Designing a nanobody against Ecaj_0351

The starting design is a nanobody (VHH) modelled against Ecaj_0351, a probable transcriptional regulatory protein from Anaplasmataceae. Nothing here comes from measurement: every structure and outcome is a computed prediction.

Target sequence: MAGHSQFANIKHRKGAQDAKRAQRFTKLIREIIVSAKQGLPDPEFNSRLRSAIIAAKKENLPKDRIDAAIKSATGNTQSDNYEEVVYEGYGPGNIALMIQTLTNNRNRTAAELRHALSKYNGKLGESGSVSFLFNHVGVIAYKAASIDNFDSLFNIAIELQALDVEETTQDESQEKMYYVTCNVQDFGNVRDQLFNKFSDAEFSRLFWKPSDILKIEDEEIQKKISSLMDLLENNDDVQYIDSNFTFC

Starting nanobody: QVQLQESGGGSVQAGGSLKLSCAASGRTFSFYFMGWFRQAPGQDREFVATITWRGATLYADSVKGRFTISRDNAKNTGYLQMNSLKPEDTAVYYCAAGSEGGTPLSKNYAYWGQGTQVTVSS

The predicted pose of the binder on its target:
């Protein structure tokens, strides 16, 4: 049995690279636009924007696309007026879902998510319906191989008053990972200080960390979950999907 | 948790100078953005200056060339040197610290001091 992990679904699902690449760029561009609108369009003075640019460069989004996204954030177009909306629901096997979106049309997004959930025996819930099953935290993830000394990481995490540092193995890659979790209000600082000490993280983001893990054994339910997650990730409005399941 | 305490406020004639201090306690201050905001009676809170943990600075247009923000990370203290003070600079000055978002926006600062009064008489 794969090791239990509250981080089992923290990363995006893998699929056909070319088909997912264009959609991945769309989502990275939205994060840049939203981040630049919330503050100065200068990454030196905008920690969220700096993180969005780093993530985009890691995915090989061209610099001219990044620069264009930042520039468009200072414009007055309604098509770039995204808002953050977190949708909540249940999936097959009573898995809980927290769906982070950046949307310029809440009614369209809600209708699309409801349709996707209904197709796979899920249900879109009201705000608060499943969020009590999760803790909203910041996460900075490192490949264990990129960290010379776990104790060094642990000691600076304590100094930064992080909530936890966990070692776990990713099921798909079998790669050991270190996850530093922190309060949301400390996320930018913890990420920046860890970057200063240990270089670039594998990824970092805000995360709805499940309190308990629901183990799904039924293969037919597993297939429905996988299909639902793929459909949700194919929605341009969806940034991340956090859930409390693991397959066994 | 960071606790912030301002000091150095007071009364001064127009053209004079004051230096505000912001002492931090609790956590290592050196890794937060530190900013100064001010609020005059009947006005919204206004951005004054910010300094990043890397030392880059940004100022409101109304204070550029007259105010200098700095920090001494060894002492967990930030400073605002205010020169060529004008009656328009009269306000309660707040120190703030944060780790997210754009620095001119007060919502991006999680920790705030209680404020210190600066009064500039003509």
């Amino acid at each position: 049995m794969a090791g239990h992990s509250q981080f089992a679904n923290i990363k995006h699902r893998k699929g056909a690279q070319d088909a997912k690449r264009a959609q991945r760029f769309t989502k990275l561009i939205r994060e840049i636009i939203v981040s630049a609108k919330q503050g100065l369009p200068d990454p030196e003075f905008n920690s969220r924007l700096r993180s969005a640019i780093i993530a985009a460069k890691k995915e090989n989004l061209p610099k001219d696309r990044i620069d264009a996204a930042i520039k468009s954030a200072t414009g007055n177009t309604q098509s770039d007026n995204y808002e953050e909306v977190v949708y909540e629901g249940y999936g097959p096997g009573n898995i809980a879902l927290m769906i982070q979106t950046l949307t310029n049309n809440r009614n369209r997004t809600a209708a699309e998510l409801r349709h996707a959930l209904s197709k796979y025996n899920g249900k879109l819930g009201e705000s608060g319906s499943v969020s009590f099953l999760f803790n909203h935290v910041g996460v900075i993830a490192y490949k264990a191989a990129s960290i010379d000394n776990f104790d060094s990481l642990f000691n600076i995490a304590i100094e930064l008053q992080a909530l936890d540092v966990e070692e776990t193995t990713q099921d798909e890659s079998q790669e050991k990972m270190y996850y530093v979790t922190c309060n949301v209000q400390d996320f930018g600082n913890v990420r920046d200080q860890l970057f200063n000490k240990f270089s670039d993280a594998e990824f970092s983001r805000l995360f709805w960390k499940p309190s308990d893990i629901l183990k799904i054994e039924d293969e037919e339910i597993q297939k429905k979950i996988s299909s639902l997650m793929d459909l949700l990730e194919n929605n341009d409005d969806v940034q991340y999907i956090d859930s409390n399941f693991t397959f066994c | 948790q960071v606790q912030l305490q301002e000091s150095g406020g007071g009364s001064v004639q127009a053209g004079g100078s004051l230096k505000l201090s912001c002492a931090a306690s609790g956590r290592t201050f050196s890794f937060y953005f530190m900013g100064w905001f001010r609020q005059a009676p009947g006005q919204d809170r206004e951005f004054v200056a910010t300094i990043t943990w890397r030392g880059a600075t940004l100022y409101a247009d109304s204070v550029k060339g007259r105010f200098t923000i700095s920090r001494d990370n060894a002492k967990n203290t930030g400073y605002l040197q205010m020169n060529s003070l004008k009656p328009e600079d009269t306000a309660v000055y707040y120190c703030a610290a944060g780790s997210e978002g754009g620095t001119p926006l007060s919502k991006n600062y999680a920790y705030w001091g209680q404020g210190t009064q600066v009064t500039v008489s003509s």

Numbering runs sequentially along each chain rather than following an antibody scheme. The binder bridges two parts of the target. On one side, its CDR2 residues Thr50, Thr52, Ala56 and Leu58 gather around Phe45 in a target loop, while Leu58 and Pro104 of CDR3 cover the target's Leu40. On the other, binder Phe31, Trp53, Ser99 and Glu100 lie along a helical stretch from target Gln185 to Asn196. Binder Arg27 forms a salt bridge with target Asp186, and binder Arg54 sits near a like charge, target Arg50.

Each trial mutates the binder and is compared with the running best, initially this design.

Is there any predicted binding penalty from Tyr32→Phe and Gly102→Lys? Yes, there is a penalty, and both are dropped. Tyr32 in CDR1 only grazed target Asp186 and Asn189, and Gly102 in CDR3 only grazed target Phe45 and Asn46. The variant has no reliable pose, so no particular contact can be blamed, although a long, charged lysine may be hard to accommodate beside that loop.

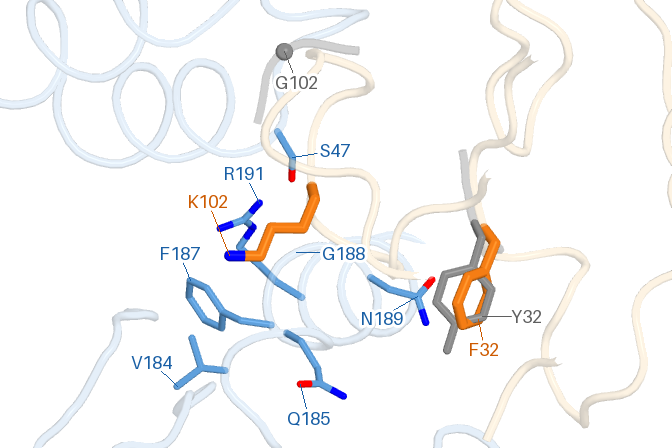
Tyr32→Phe and Gly102→Lys are laid onto the earlier pose near target Ser47, Gln185 and Asn189, with old side chains gray, new ones orange and target residues blue. In every panel, a dashed line is a polar contact in that particular model; the text follows the consensus of the predictions, so the two can differ.

What consequence do Arg54→Lys and Glu100→Asp have for binding? Predicted binding becomes stronger, and this variant becomes the running best. In CDR2, Lys54 makes no lasting contact, so the close approach to target Arg50 disappears. In CDR3, the shorter Asp100 hydrogen-bonds to target Ser47, whereas glutamate lay against target Gly188 and bonded to its backbone. Reduced repulsion, a better-placed carboxylate or both could account for the gain.

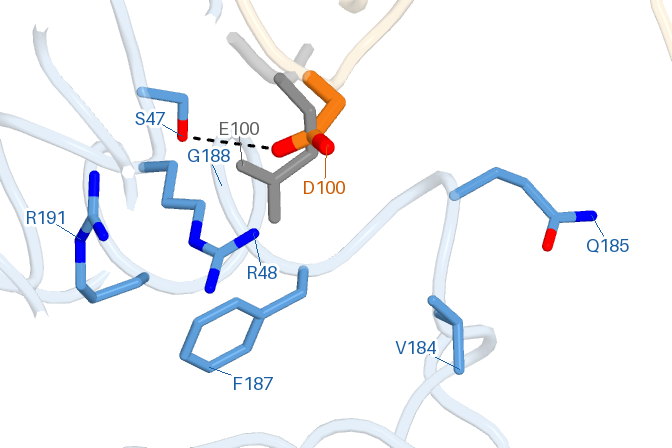
Glu100→Asp is shown with target Ser47, Gln185 and Gly188.

Would a variant with Gly102→Leu and Pro104→Phe be a stronger or a weaker candidate? Neither; it is predicted to be about equivalent and is not kept. Leu102 rests against target Gln38 and Asn46, and Phe104 covers target Leu40 as proline did. Binder Asp100 and Gly101 also gain hydrogen bonds, while Arg27 stops packing against target Gln161. Additional contact around this loop does not necessarily improve the design.

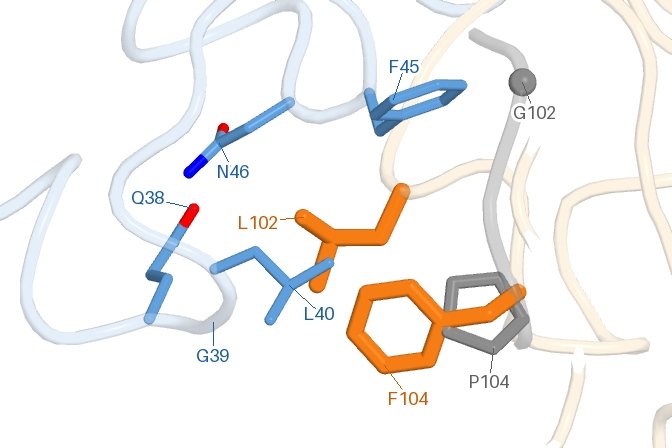
Gly102→Leu and Pro104→Phe appear with target Gln38, Leu40 and Asn46, the old binder laid onto the new pose.

Can Arg27→Lys, Phe33→Tyr and Gly102→Ala be regarded as beneficial? No, together they are inconsequential in the prediction, and the running best stands. In CDR1, Lys27 still touches target Gln161 but loses arginine's hydrogen bond to it and the salt bridge with target Asp186. Tyr33 uses its new hydroxyl to reach target Arg50, and Ala102 sets a methyl against target Phe45. These gains and losses may cancel.

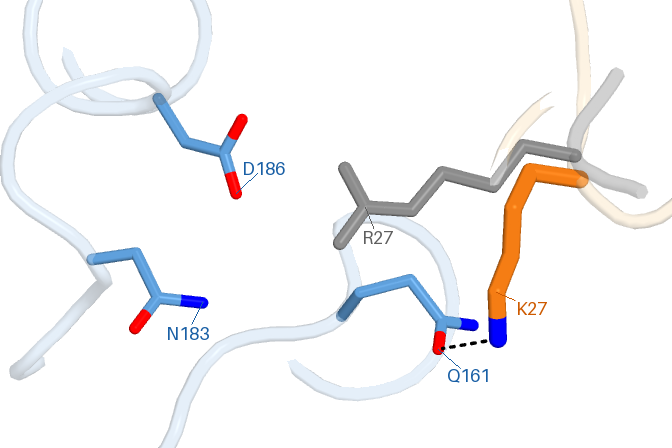
Arg27→Lys is shown with target Gln161 and Asp186.

What do Gly102→Asn and Thr103→Val do to affinity? They raise predicted affinity, and both are carried forward. These CDR3 positions previously only brushed the target loop. Now Asn102 hydrogen-bonds to target Asn46 and the backbone of Gln38, and lies against Gly39. Val103 packs against target Phe45, and their backbones form a hydrogen bond, although binder Thr50 loses touch with that residue. The pairing plausibly suits the loop, with an amide for its polar groups and a small hydrophobic side chain for its ring.

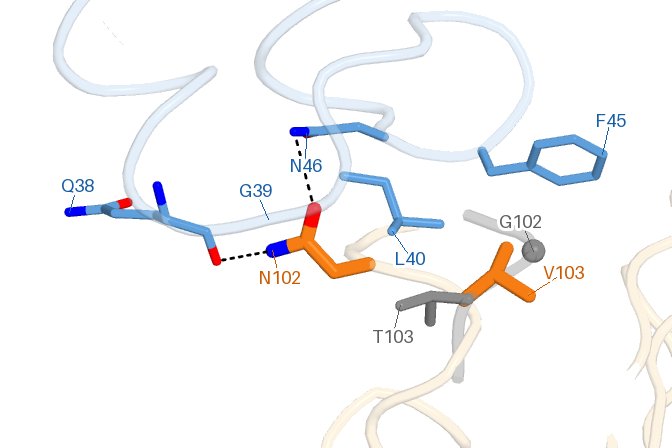
Gly102→Asn and Thr103→Val appear with target Gln38, Phe45 and Asn46, the old binder laid onto the new pose.

Any predicted penalty from Gly98→Leu, Lys107→Ser and Asn108→Asp? None; they bring a bonus and join the running best. These CDR3 positions make no sustained target contact before or after. Elsewhere, binder Leu58 gains contact with target Leu40, while Phe31 and Ser99 lose contacts with target Asn189. The contacts do not explain the improvement, which might come from a change in the loop's preferred shape.

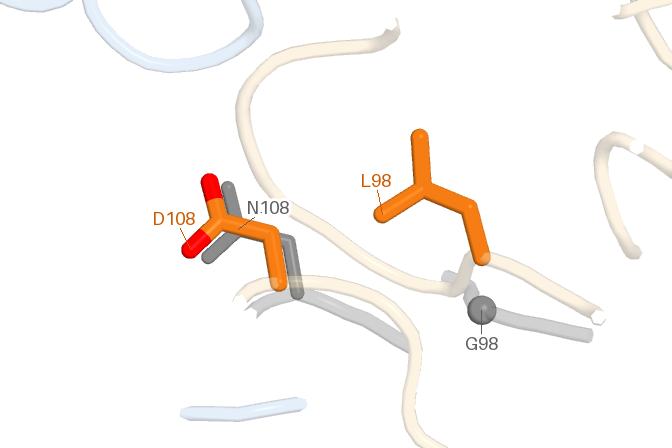
Gly98→Leu and Asn108→Asp are shown with no target residue close enough to be drawn.

How do Gly101→Thr, Asn102→Tyr and Val103→Met affect binding? Predicted binding becomes much weaker, so they are discarded. Thr101 touches target Phe45 and bonds to the backbone of Ser47, replacing glycine's backbone-to-backbone bond there. Tyr102 lies on target Leu40 but gives up the hydrogen bond to Asn46. Met103 loses both of valine's interactions with target Phe45, and binder Pro104 leaves Leu40. Enlarging consecutive residues probably spoils the close fit of CDR3.

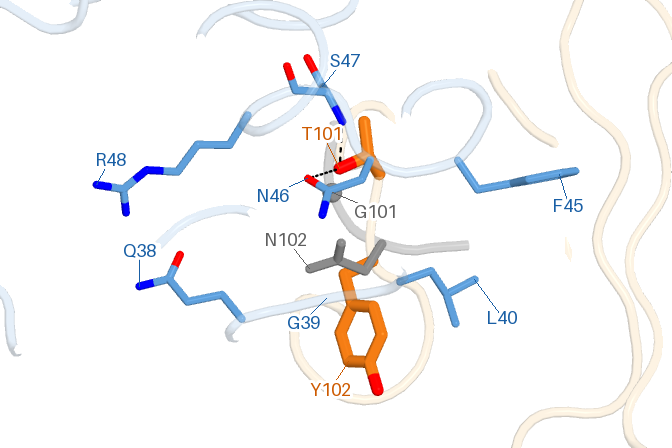
Gly101→Thr and Asn102→Tyr are shown with target Leu40, Phe45, Asn46 and Ser47.

Is a variant with Phe33→Tyr, Thr57→Leu and Gly101→His a stronger or a weaker candidate? Far weaker, the prediction suggests, and it is set aside. Tyr33 bonds to the backbone of target Glu44, and position 57 in CDR2 skims target Phe45 either way. His101 packs against Phe45, but the backbone bond to target Ser47 is gone, and binder Val103 no longer rests on Phe45. Tyr33 was tolerated in an earlier combination, so suspicion falls on position 101, where there may be little room for a side chain.

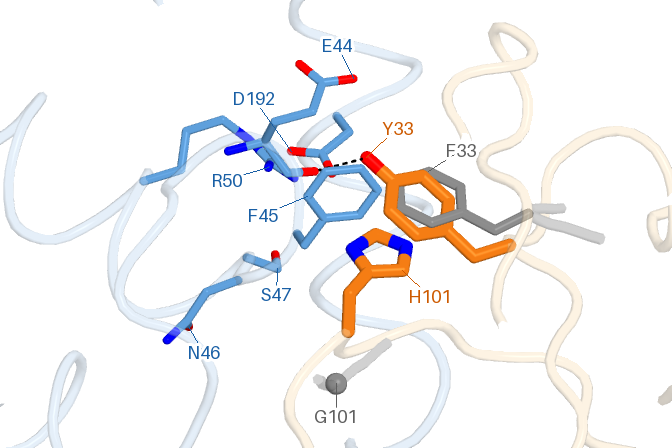
Phe33→Tyr and Gly101→His are shown with target Glu44, Phe45 and Ser47.

Do Lys54→Glu, Ser99→Gly and Leu105→Ala help the binder engage the target? No, their predicted effect is negligible, and they are not adopted. Gly99 forms a backbone bond with target Asn189, which serine hardly reached, and binder Phe31 and Leu98 also bond to that residue. However, Glu54 brings a negative charge near target Glu44, and binder Leu58 leaves target Leu40, possibly offsetting those gains. Position 105 has no lasting contact either way.

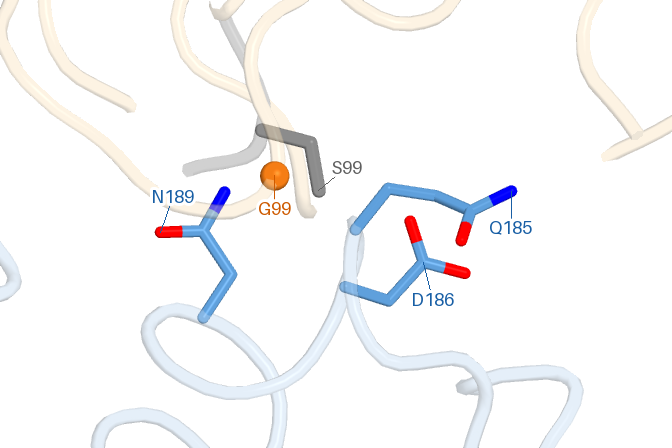
Ser99→Gly is shown with target Gln185, Asp186 and Asn189.

What happens to affinity with Arg27→Pro and Asp100→Ser? Predicted affinity falls, and the running best is retained. Arg27 is only marginally in contact by this stage, and proline makes no steady contact. Ser100 keeps a bond to the backbone of target Gly188 and adds one to that of Gln185, but loses aspartate's bond to Ser47. Losing that link to the target's other side may matter, though proline could also distort CDR1.

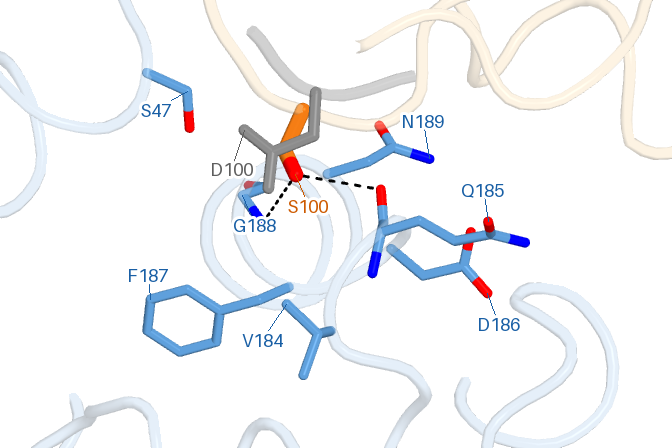
Asp100→Ser is shown with target Ser47, Gln185 and Gly188.

Is a penalty predicted for Ser30→Leu, Ser99→Thr and Pro104→Trp? Yes, a large one, so none is kept. Position 30 in CDR1 remains at the fringe of target Gln193. Thr99 bonds to target Gln185 and Asn189 and packs against Asp186, while Trp104 extends from target Leu40 onto Gly39. Binder Ala56 loses contact with target Glu44, but contacts mostly increase and do not explain the drop. Tryptophan may be too bulky here, even though phenylalanine was tolerated.

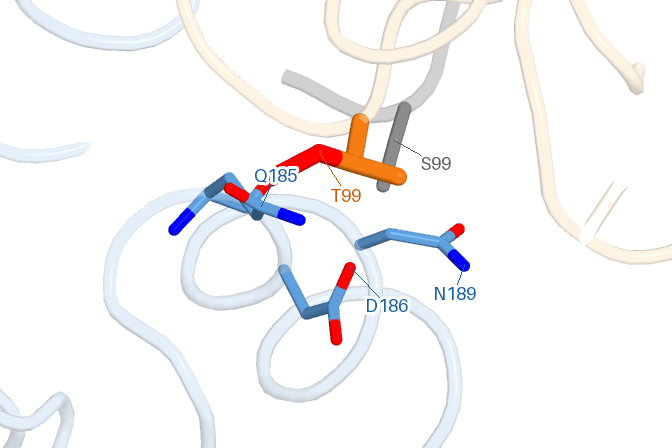
Ser99→Thr is shown with target Gln185, Asp186 and Asn189.

What consequence do Phe31→Arg and Val103→Asp have for binding? Predicted binding becomes far weaker, and both are rejected. Phe31 lay against target Glu159, Leu160 and Gln193, and Val103 against target Phe45. The variant yields no trustworthy pose, so its contacts cannot be read. Putting charges in place of hydrophobic groups on both sides of the interface is a likely cause, since charged groups are costly to remove from water.

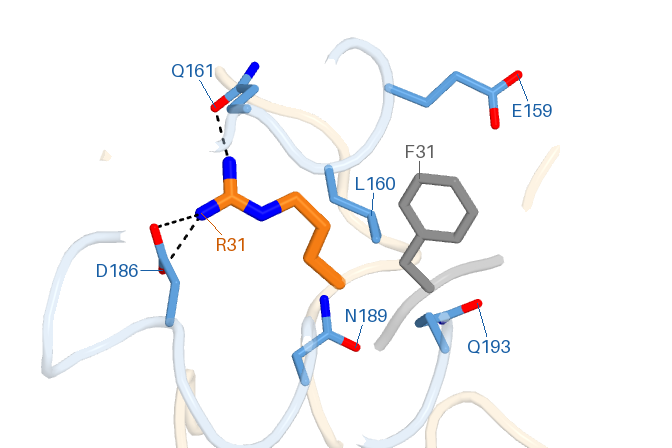
Phe31→Arg is shown with target Glu159, Leu160 and Gln193.

Would Phe31→Tyr, Tyr32→Phe and Ser99→Arg make a stronger or a weaker candidate? Stronger, according to the prediction, and this becomes the running best. Tyr31 keeps the ring's packing, adds a hydrogen bond to target Glu159 and bonds through its backbone to target Asn189. Where serine made only glancing contact, Arg99 forms a salt bridge with target Asp186 and hydrogen-bonds to Asn189 and the backbone of Leu160. Position 32 has no steady contact before or after. Hydrogen-bond donors and a positive charge appear to suit this acidic region, though their separate contributions are unknown.

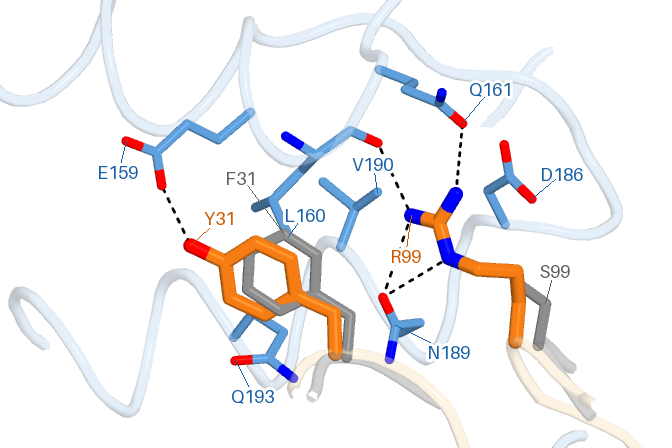
Phe31→Tyr and Ser99→Arg are shown with target Glu159, Leu160, Asp186 and Asn189.

Can Thr28→Leu, Asp100→Tyr and Asn102→Met be considered beneficial? No, they are predicted to be highly detrimental and are dropped. Position 28 in CDR1 only skims target Glu159 either way. In the running best, Asp100 forms a salt bridge with target Arg50 and hydrogen-bonds to Ser47 and the backbone of Asn189. Tyr100 gives these up to lie against target Val184 and Gln185. Met102 touches target Gln38 and Asn46 but loses the bond to the Gln38 backbone. Nonspecific packing seems a poor substitute for these polar links.

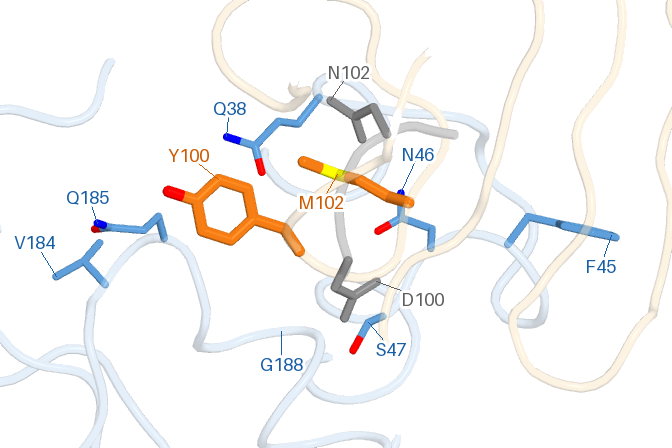
Asp100→Tyr and Asn102→Met are shown with target Gln38, Asn46, Ser47 and Gln185.

What do Arg99→Ser and Asn102→Gly do to affinity? They sharply reduce predicted affinity, so the running best stays. Both restore starting residues. Ser99 still reaches target Gln185, Asp186 and Asn189 but cannot form a salt bridge, and Gly102 loses the bond to target Gln38. The pose shifts: binder Arg27 takes over Asp186, Trp53 leaves target Asp192, and Gly101 loses its bond to target Ser47. This suggests that Arg99, Asn102 or both help hold the binder in position.

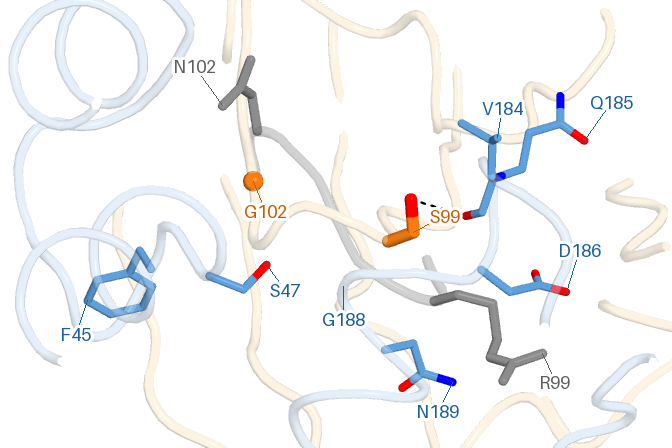
Arg99→Ser and Asn102→Gly are shown with target Phe45, Ser47, Asp186 and Asn189.

Any predicted binding penalty from Leu58→Ala and Asn102→Leu? Yes, and neither is carried forward. Ala58 still touches target Phe45 but no longer reaches Leu40. Leu102 rests on target Asn46 without asparagine's bond to Gln38, and binder Asp100 and Val103 lose their hydrogen bonds to target Ser47 and Phe45. Leucine at 102 was part of a neutral trial when it replaced glycine, so any cost here probably reflects the missing amide.

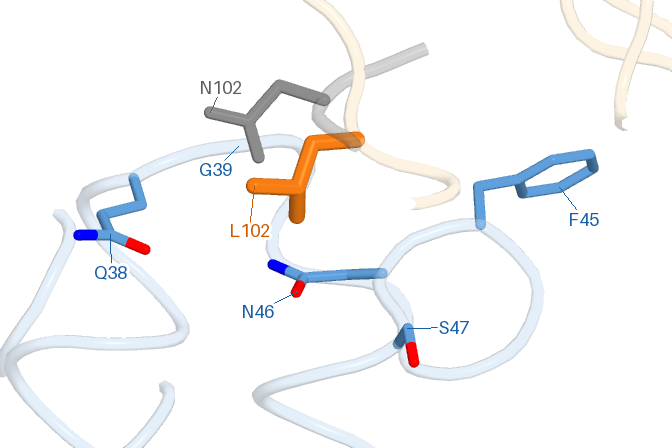
Asn102→Leu is shown with target Gln38, Phe45 and Asn46.

How does binding respond to Tyr31→Asn and Leu58→Ile? It is predicted to weaken, and the running best is unchanged. Asn31 makes a backbone bond to target Gln193 but loses the ring's packing and the bonds to Glu159 and Asn189. Ile58 keeps target Phe45 and loses Leu40, perhaps because it branches closer to the backbone than leucine. Binder Asn102 regains a bond to target Asn46, apparently too little to compensate.

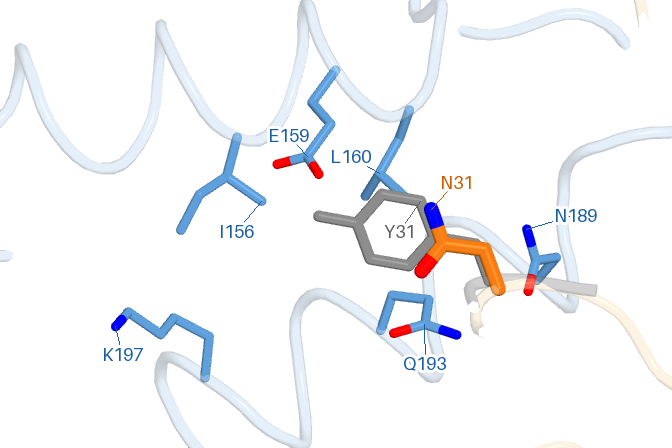
Tyr31→Asn is shown with target Glu159, Leu160, Asn189 and Gln193.

The overall best design carries Phe31→Tyr, Tyr32→Phe, Arg54→Lys, Gly98→Leu, Ser99→Arg, Glu100→Asp, Gly102→Asn, Thr103→Val, Lys107→Ser and Asn108→Asp. It is predicted to bind far better than the start, and its interface is modelled with confidence.

Final nanobody: QVQLQESGGGSVQAGGSLKLSCAASGRTFSYFFMGWFRQAPGQDREFVATITWKGATLYADSVKGRFTISRDNAKNTGYLQMNSLKPEDTAVYYCAALRDGNVPLSSDYAYWGQGTQVTVSS

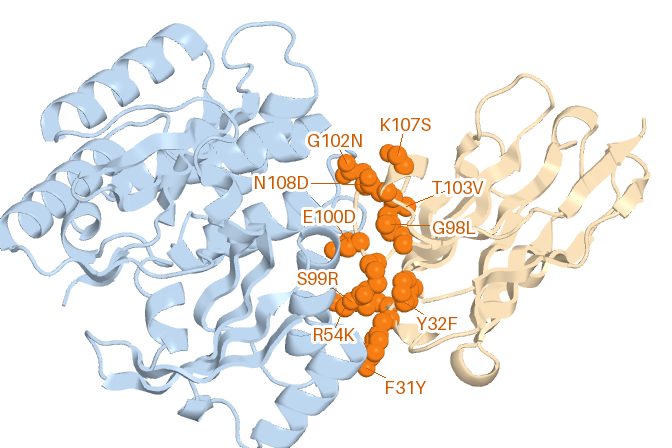
The whole final complex is shown with the target pale blue, the binder pale orange and side chains that differ from the start as orange spheres.

What does this target want from a binder? Mutations were always tested in groups, so preferences at single positions are inferences. The predictions favor a closely fitted CDR3, with arginine at 99 for target Asp186 and Asn189, and aspartate at 100 for target Ser47 and Arg50. They favor glycine at 101, a small amide at 102 for the target's Gln38 backbone, and a compact hydrophobic residue at 103 for target Phe45. Around this core, binder Tyr31 supplies a ring and a hydroxyl for target Glu159, Leu160 and Gln193, and Trp53 lies along the helix at target Asp192, Gln193 and Asn196. Binder Thr52, Ala56, Leu58 and Pro104 cover the hydrophobic patch formed by target Leu40 and Phe45.

The predictions argue against adding a side chain at binder position 101, putting charges at 31 or 103, trading the polar groups at 99, 100 and 102 for bulk or smaller residues, and losing the reach of Leu58. Position 54 seems best kept clear of like charges on the target. Throughout, extra contact alone is a poor guide, and the favored designs match side-chain chemistry to the target while preserving the backbone hydrogen bonds of CDR3.